# Side-chain variation in a minibinder against a DUF2087 domain-containing protein

The target, a DUF2087 domain-containing protein from Bacillales, is represented by this sequence: MSEQVNNDLTKDEKLKTSVLRNFITDQGSIKQLPSQLKKRLIVLEHIAAQIKPDQHYTEKEINDFIKPLHADYATIRRELYIHRFVNRDHEIYHVNDPSQWRDWRTLS

The starting design is a 76-residue minibinder: QSLYIPDAPPGDRREIERMFRQMLRQIARVGREQARNNGDPRDAARITREYARLAVRELRKEALERFGVDPKVNLQ

The site is largely helical. Target Arg78, Tyr81 and Ile82 offer a packing surface, bordered by basic Arg40, Arg77 and Arg88 and acidic Glu59, Glu79 and Glu91, and the binder meets it with two helices. All complexes here are computed models, and all outcomes are predictions drawn from them rather than measurements. Each round introduces mutations into the incumbent, the best binder so far.

## 1. Positions 51 and 57

Incorporating isoleucine in place of Tyr51 and lysine in place of Arg57 is predicted to reduce affinity sharply. Tyr51 hydrogen-bonds to target Arg78 and rests against it and Ile82, while Arg57 pairs with target Glu59 and Glu91. Lysine keeps the charge, making the lost tyrosine the likelier cause, but the variant cannot be placed reliably and its contacts are unknown.

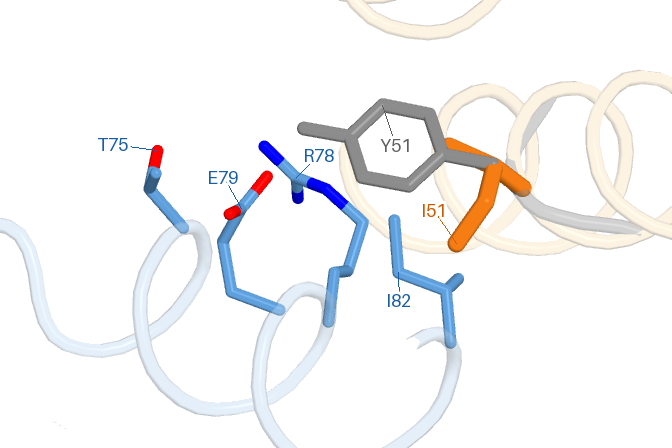
Isoleucine in place of Tyr51, overlaid on the incumbent near target Arg78 and Ile82, with the old side chain gray, the new orange and target residues blue. Here and below, any dashes link polar atoms that lie close in one sampled model; the description keeps to bonds found in a majority of the models.

## 2. Positions 30, 33 and 55

With methionine in place of Val30, glutamine in place of Glu33 and glutamate in place of Ala55, predicted affinity falls far below the incumbent's. The original residues respectively touch target Ile82, pair with Arg40 and lie against Arg78. Crowding and a lost salt bridge could both contribute.

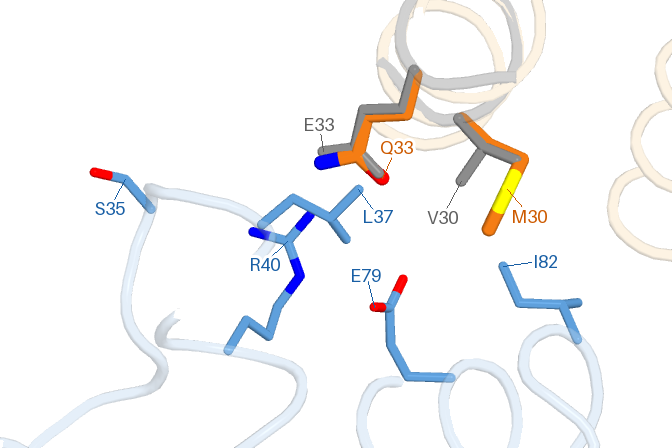
Glutamine in place of Glu33 and methionine in place of Val30, overlaid near target Leu37, Arg40 and Ile82.

## 3. Position 50

In the variant with phenylalanine in place of Glu50, modelled binding is much weaker than the incumbent's. Glu50 lies against target Tyr81. Although two aromatic rings might stack, no dependable complex emerges, suggesting that the bulky ring fits poorly here.

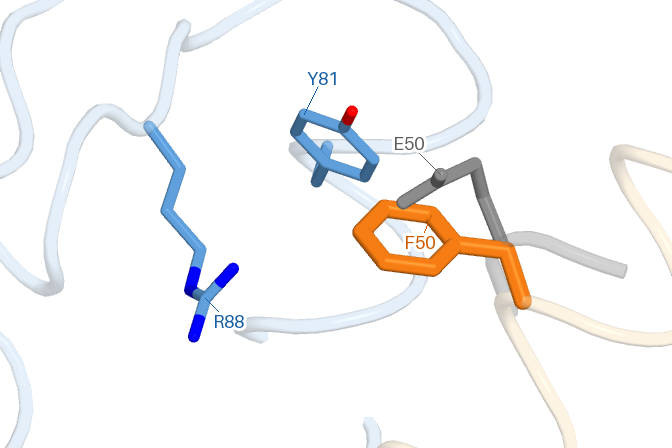
Phenylalanine in place of Glu50, with target Tyr81 and Arg88.

## 4. Positions 51 and 53

Introducing arginine in place of Tyr51 and tyrosine in place of Arg53 is expected to lower affinity greatly. Removing Arg53 should ease repulsion from target Arg88, but Arg51 brings positive charge where a ring lay against target Arg78, which may outweigh any relief.

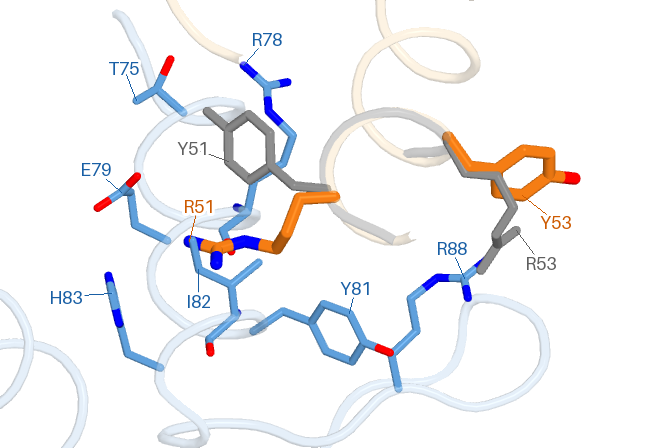
Arginine in place of Tyr51 and tyrosine in place of Arg53, overlaid near target Arg78, Ile82 and Arg88.

## 5. Position 54

With isoleucine in place of Leu54, computed affinity decreases relative to the incumbent. Leu54 nestles among target Arg78, Tyr81 and Arg88. Isoleucine's contacts are uncertain, but it has the same size and branches nearer the backbone, so shape probably matters alongside hydrophobicity.

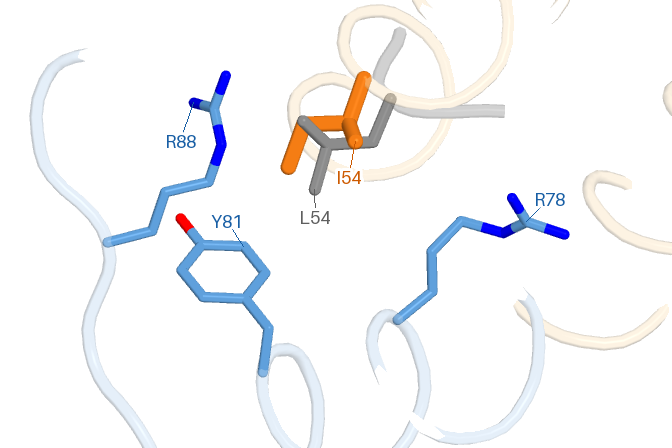
Isoleucine in place of Leu54, with target Arg78, Tyr81 and Arg88.

## 6. Positions 54 and 58

In the variant with methionine in place of Leu54 and leucine in place of Glu58, predicted binding is far weaker. Glu58 forms salt bridges with target Arg77 and Arg78, which leucine cannot supply. Methionine may also disturb the packing against target Tyr81.

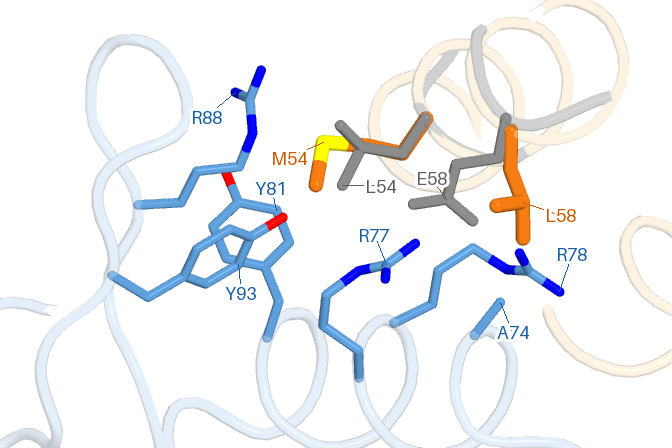
Methionine in place of Leu54 and leucine in place of Glu58, overlaid near target Arg77, Arg78 and Tyr81.

## 7. Positions 29 and 58

Incorporating lysine in place of Arg29 and tyrosine in place of Glu58 is predicted to cut affinity severely. Lysine could in principle preserve the salt bridge to target Glu79. Tyrosine cannot offset the charge of target Arg77 and Arg78, making it the more plausible, though unproven, cause.

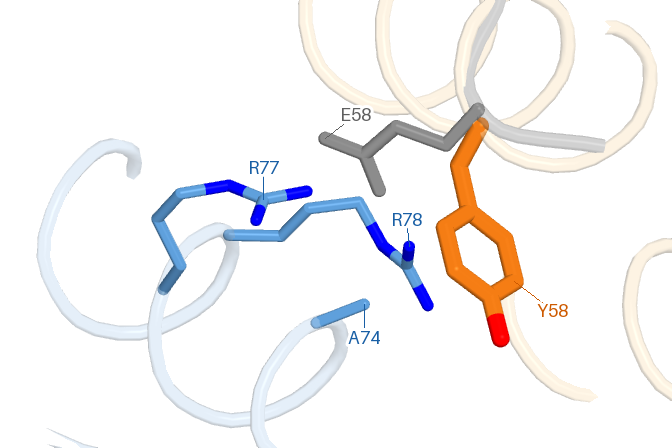
Tyrosine in place of Glu58, overlaid near target Ala74, Arg77 and Arg78.

## 8. Position 54

With tyrosine in place of Leu54, modelled affinity drops far below the incumbent's, and the binder finds no convincing placement. The space that leucine fills among target Arg78, Tyr81 and Arg88 may not accommodate a long, rigid aromatic side chain.

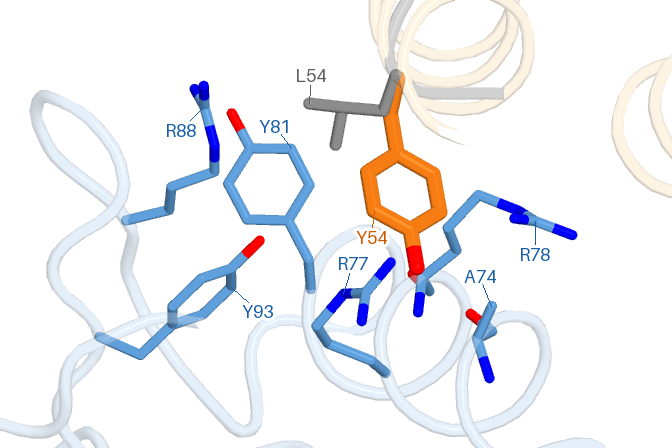
Tyrosine in place of Leu54, overlaid near target Arg78, Tyr81 and Arg88.

## 9. Positions 53, 54 and 58

In the variant with methionine in place of Arg53, isoleucine in place of Leu54 and leucine in place of Glu58, expected binding is much weaker. Any reduced repulsion from target Arg88 apparently cannot compensate for an isoleucine already disfavored alone, combined with lost salt bridges to target Arg77 and Arg78.

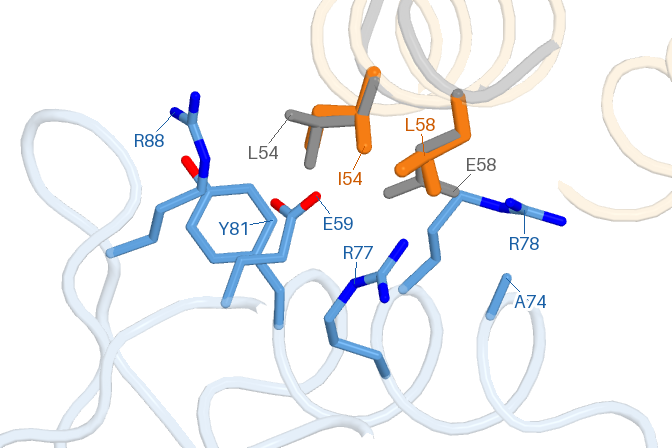
Leucine in place of Glu58 and isoleucine in place of Leu54, overlaid near target Arg77, Arg78 and Tyr81.

## 10. Positions 34, 51 and 58

Introducing tyrosine in place of Gln34, methionine in place of Tyr51 and tyrosine in place of Glu58 greatly reduces predicted affinity. Gln34 only grazes target His83 and Arg102. The other two mutations remove a hydrogen bond and a salt bridge to target Arg78, and probably matter more.

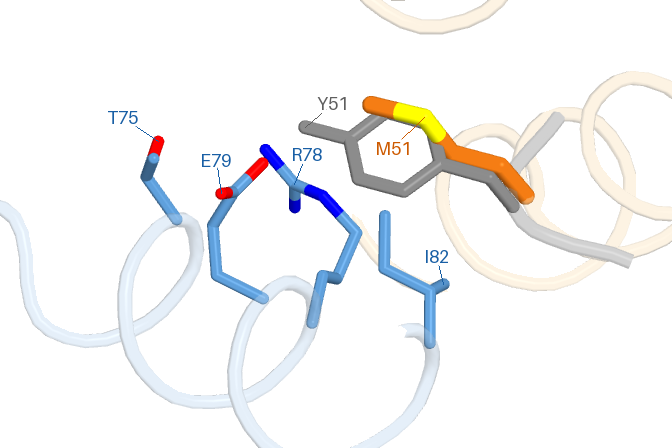
Methionine in place of Tyr51, overlaid near target Arg78 and Ile82.

## 11. Positions 29, 53 and 57

With aspartate in place of Arg29 and tyrosines in place of Arg53 and Arg57, computed affinity falls steeply. Aspartate could repel target Glu79, the former partner of binder Arg29, while Tyr57 cannot form salt bridges with target Glu59 and Glu91. The individual effects remain unresolved.

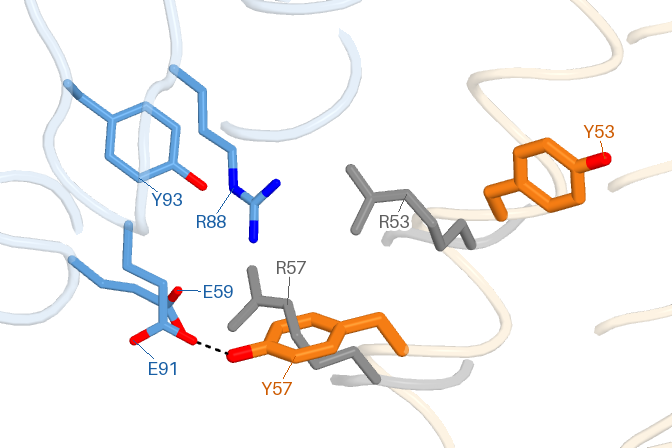
Tyrosines in place of Arg57 and Arg53, with target Glu59, Arg88 and Glu91.

## 12. Positions 54, 57 and 61

In the variant with aspartate in place of Leu54, tyrosine in place of Arg57 and asparagine in place of Lys61, modelled binding is far weaker. Aspartate sacrifices leucine's nonpolar packing, and the other mutations remove both positive partners of target Glu59. Either loss might be responsible.

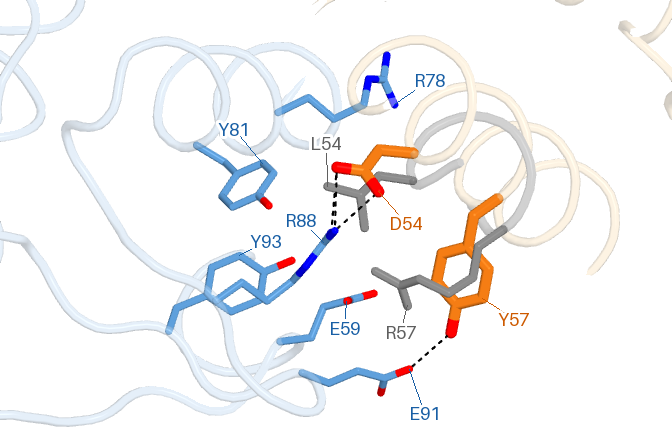
Aspartate in place of Leu54 and tyrosine in place of Arg57, with target Glu59, Tyr81 and Arg88.

## 13. Position 57

Incorporating glutamate in place of Arg57 is predicted to boost affinity, and the variant becomes the incumbent. Repulsion from target Arg88 turns into a salt bridge, while the bridges to target Glu59 and Glu91 turn into like-charge encounters. That trade alone does not clearly explain the gain. Shifts elsewhere may help: binder Gln26 now hydrogen-bonds to target Arg78, and binder Glu58 no longer sits close to target Glu59.

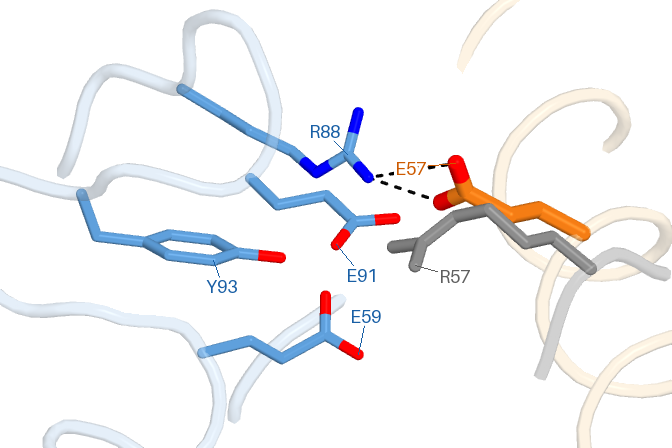
Glutamate in place of Arg57, with target Glu59, Arg88 and Glu91.

## 14. Position 58

With leucine in place of Glu58, predicted affinity falls far below the new incumbent's. Previously tried only in combinations, this mutation is damaging by itself, most likely because a nonpolar side chain cannot maintain the salt bridges to target Arg77 and Arg78.

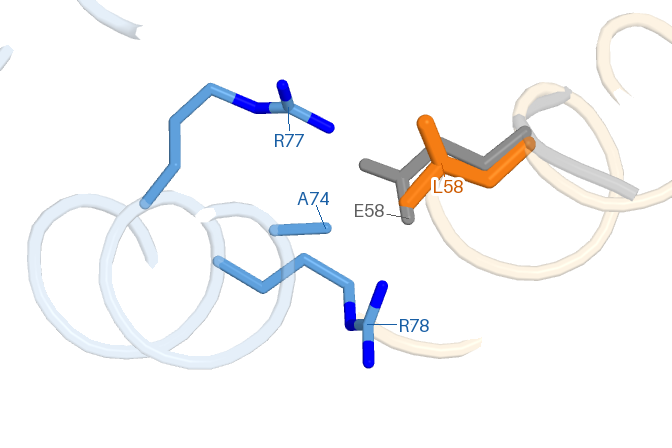
Leucine in place of Glu58, overlaid near target Ala74, Arg77 and Arg78.

## 15. Positions 22 and 57

In the variant with lysine in place of Gln22 and arginine in place of Glu57, modelled binding is much stronger than the incumbent's, and both mutations are carried forward. Gln22 has no consistent partner, whereas Lys22 forms a salt bridge with Asp72 in a target loop. Arg57 again pairs with target Glu91, close to the like-charged Arg88. Elsewhere, binder Arg29 settles against target Arg40, and binder Tyr51 loses its hydrogen bond to target Arg78.

Because Arg57 is restored, this variant differs from the start only by Lys22, which therefore accounts for its predicted advantage over that design, plausibly through the added charge pair.

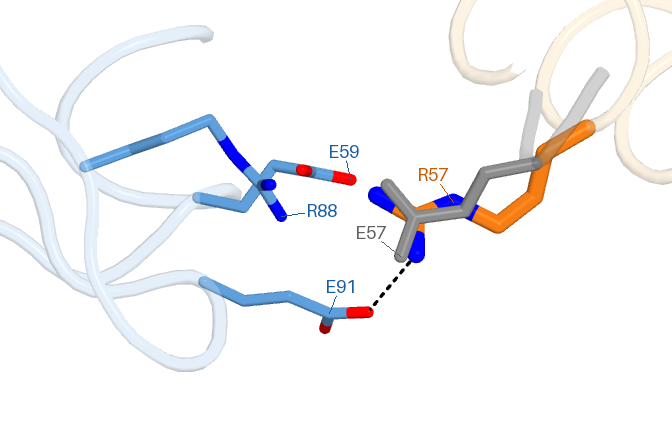
Arginine in place of Glu57, with target Glu59, Arg88 and Glu91.

## 16. Position 51

Introducing leucine in place of Tyr51 is expected to reduce affinity sharply. In this incumbent, tyrosine lies against target Arg78 and Ile82 without the hydrogen bond. Its value therefore seems to lie in the broad aromatic face, which leucine lacks, as do the isoleucine, arginine and methionine tried earlier.

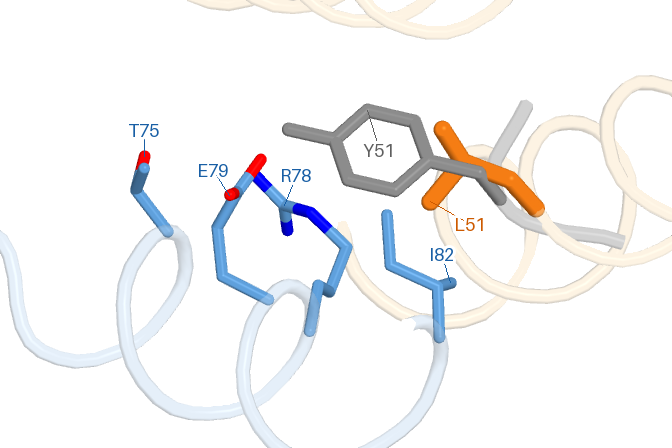
Leucine in place of Tyr51, with target Arg78 and Ile82.

## 17. Positions 22, 50 and 58

With arginine in place of Lys22, asparagine in place of Glu50 and aspartate in place of Glu58, computed affinity increases, and all three enter the incumbent. Arg22 keeps the bridge to target Asp72, while Asn50 merely brushes target Tyr81, where glutamate packed. Glu58 in the outgoing incumbent bridges only to target Arg77, whereas the shorter Asp58 engages Arg78 as well. This could explain the gain, although no mutation is tested separately.

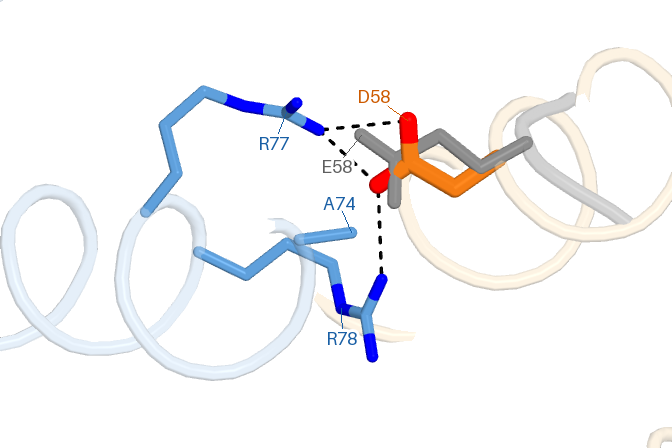
Aspartate in place of Glu58, with target Ala74, Arg77 and Arg78.

## 18. Positions 51 and 58

In the variant with arginine in place of Tyr51 and serine in place of Asp58, predicted binding is far weaker than the incumbent's. The ring beside target Arg78 gives way to a like charge, and the acid pairing with target Arg77 and Arg78 disappears. Both changes probably work against this basic patch.

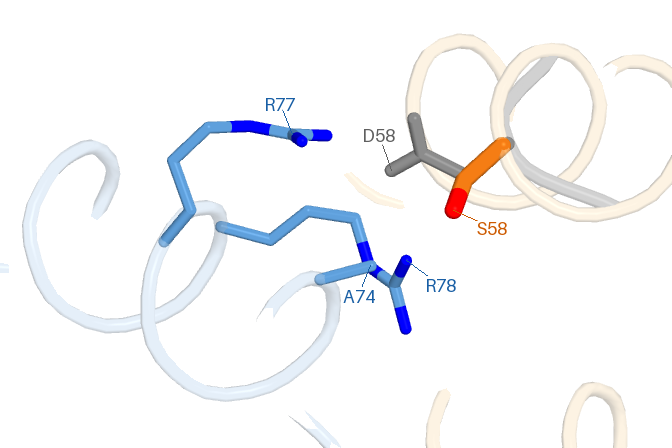
Serine in place of Asp58, overlaid near target Ala74, Arg77 and Arg78.

## 19. Position 58

Incorporating tryptophan in place of Asp58 is predicted to lower affinity greatly, leaving no trustworthy model of the complex. Aspartate fits against target Ala74 while pairing with Arg77 and Arg78. Tryptophan may crowd this spot and, like leucine, tyrosine and serine, lacks the negative charge.

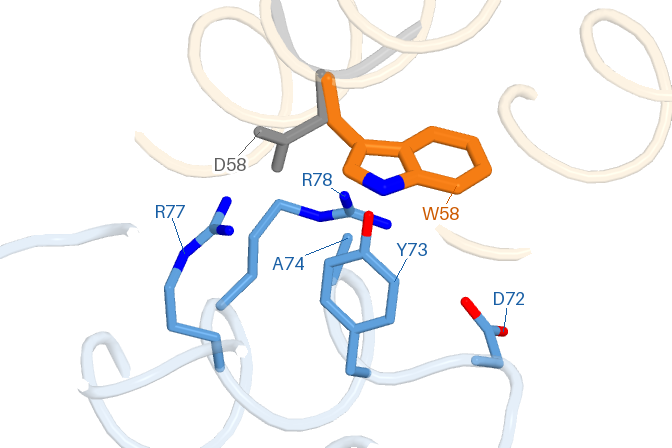
Tryptophan in place of Asp58, overlaid near target Ala74, Arg77 and Arg78.

## The resulting design and the target's preferences

The best design overall comes from round 17: QSLYIPDAPPGDRREIERMFRRMLRQIARVGREQARNNGDPRDAARITRNYARLAVRDLRKEALERFGVDPKVNLQ

It carries arginine in place of Gln22, asparagine in place of Glu50 and aspartate in place of Glu58. Its interface is modelled with confidence, and its predicted binding is far stronger than the starting design's.

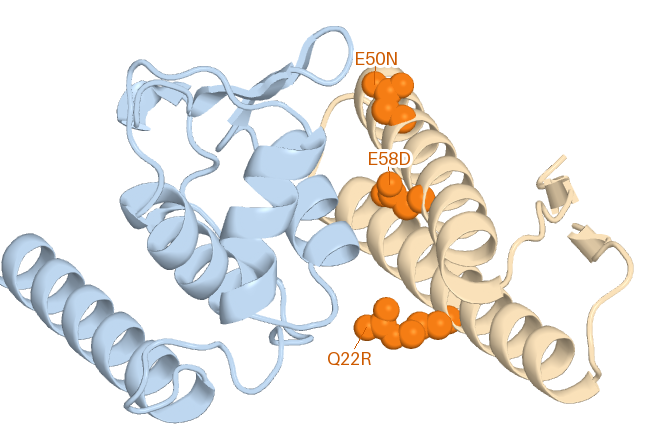
The whole final complex, with the target pale blue, the binder pale orange and side chains that differ from the start as orange spheres.

The predictions favor a binder organized around target Arg78. On the binder's second helix, this means tyrosine at 51 against target Arg78 and Ile82, leucine at 54 among target Arg78, Tyr81 and Arg88, and an acid at 58 facing target Arg77 and Arg78. On the first helix, they favor lysine or arginine at 22, within reach of target Asp72.

Supporting contacts, none tested alone, include binder Val30 and Ile47 against target Ile82, binder Ala55 against target Arg78, and hydrogen bonds from binder Gln26 to target Thr75 and Arg78. Binder Glu33 and Lys61 pair with target Arg40 and Glu59, respectively. Binder position 57 faces mixed charges and accommodates either arginine or glutamate.

The predictions disfavor replacing the binder's ring at 51, reshaping the leucine at 54, removing the negative charge at 58 or placing phenylalanine at 50. At this site, they reward closely fitted packing surrounded by complementary charges over added hydrophobic bulk.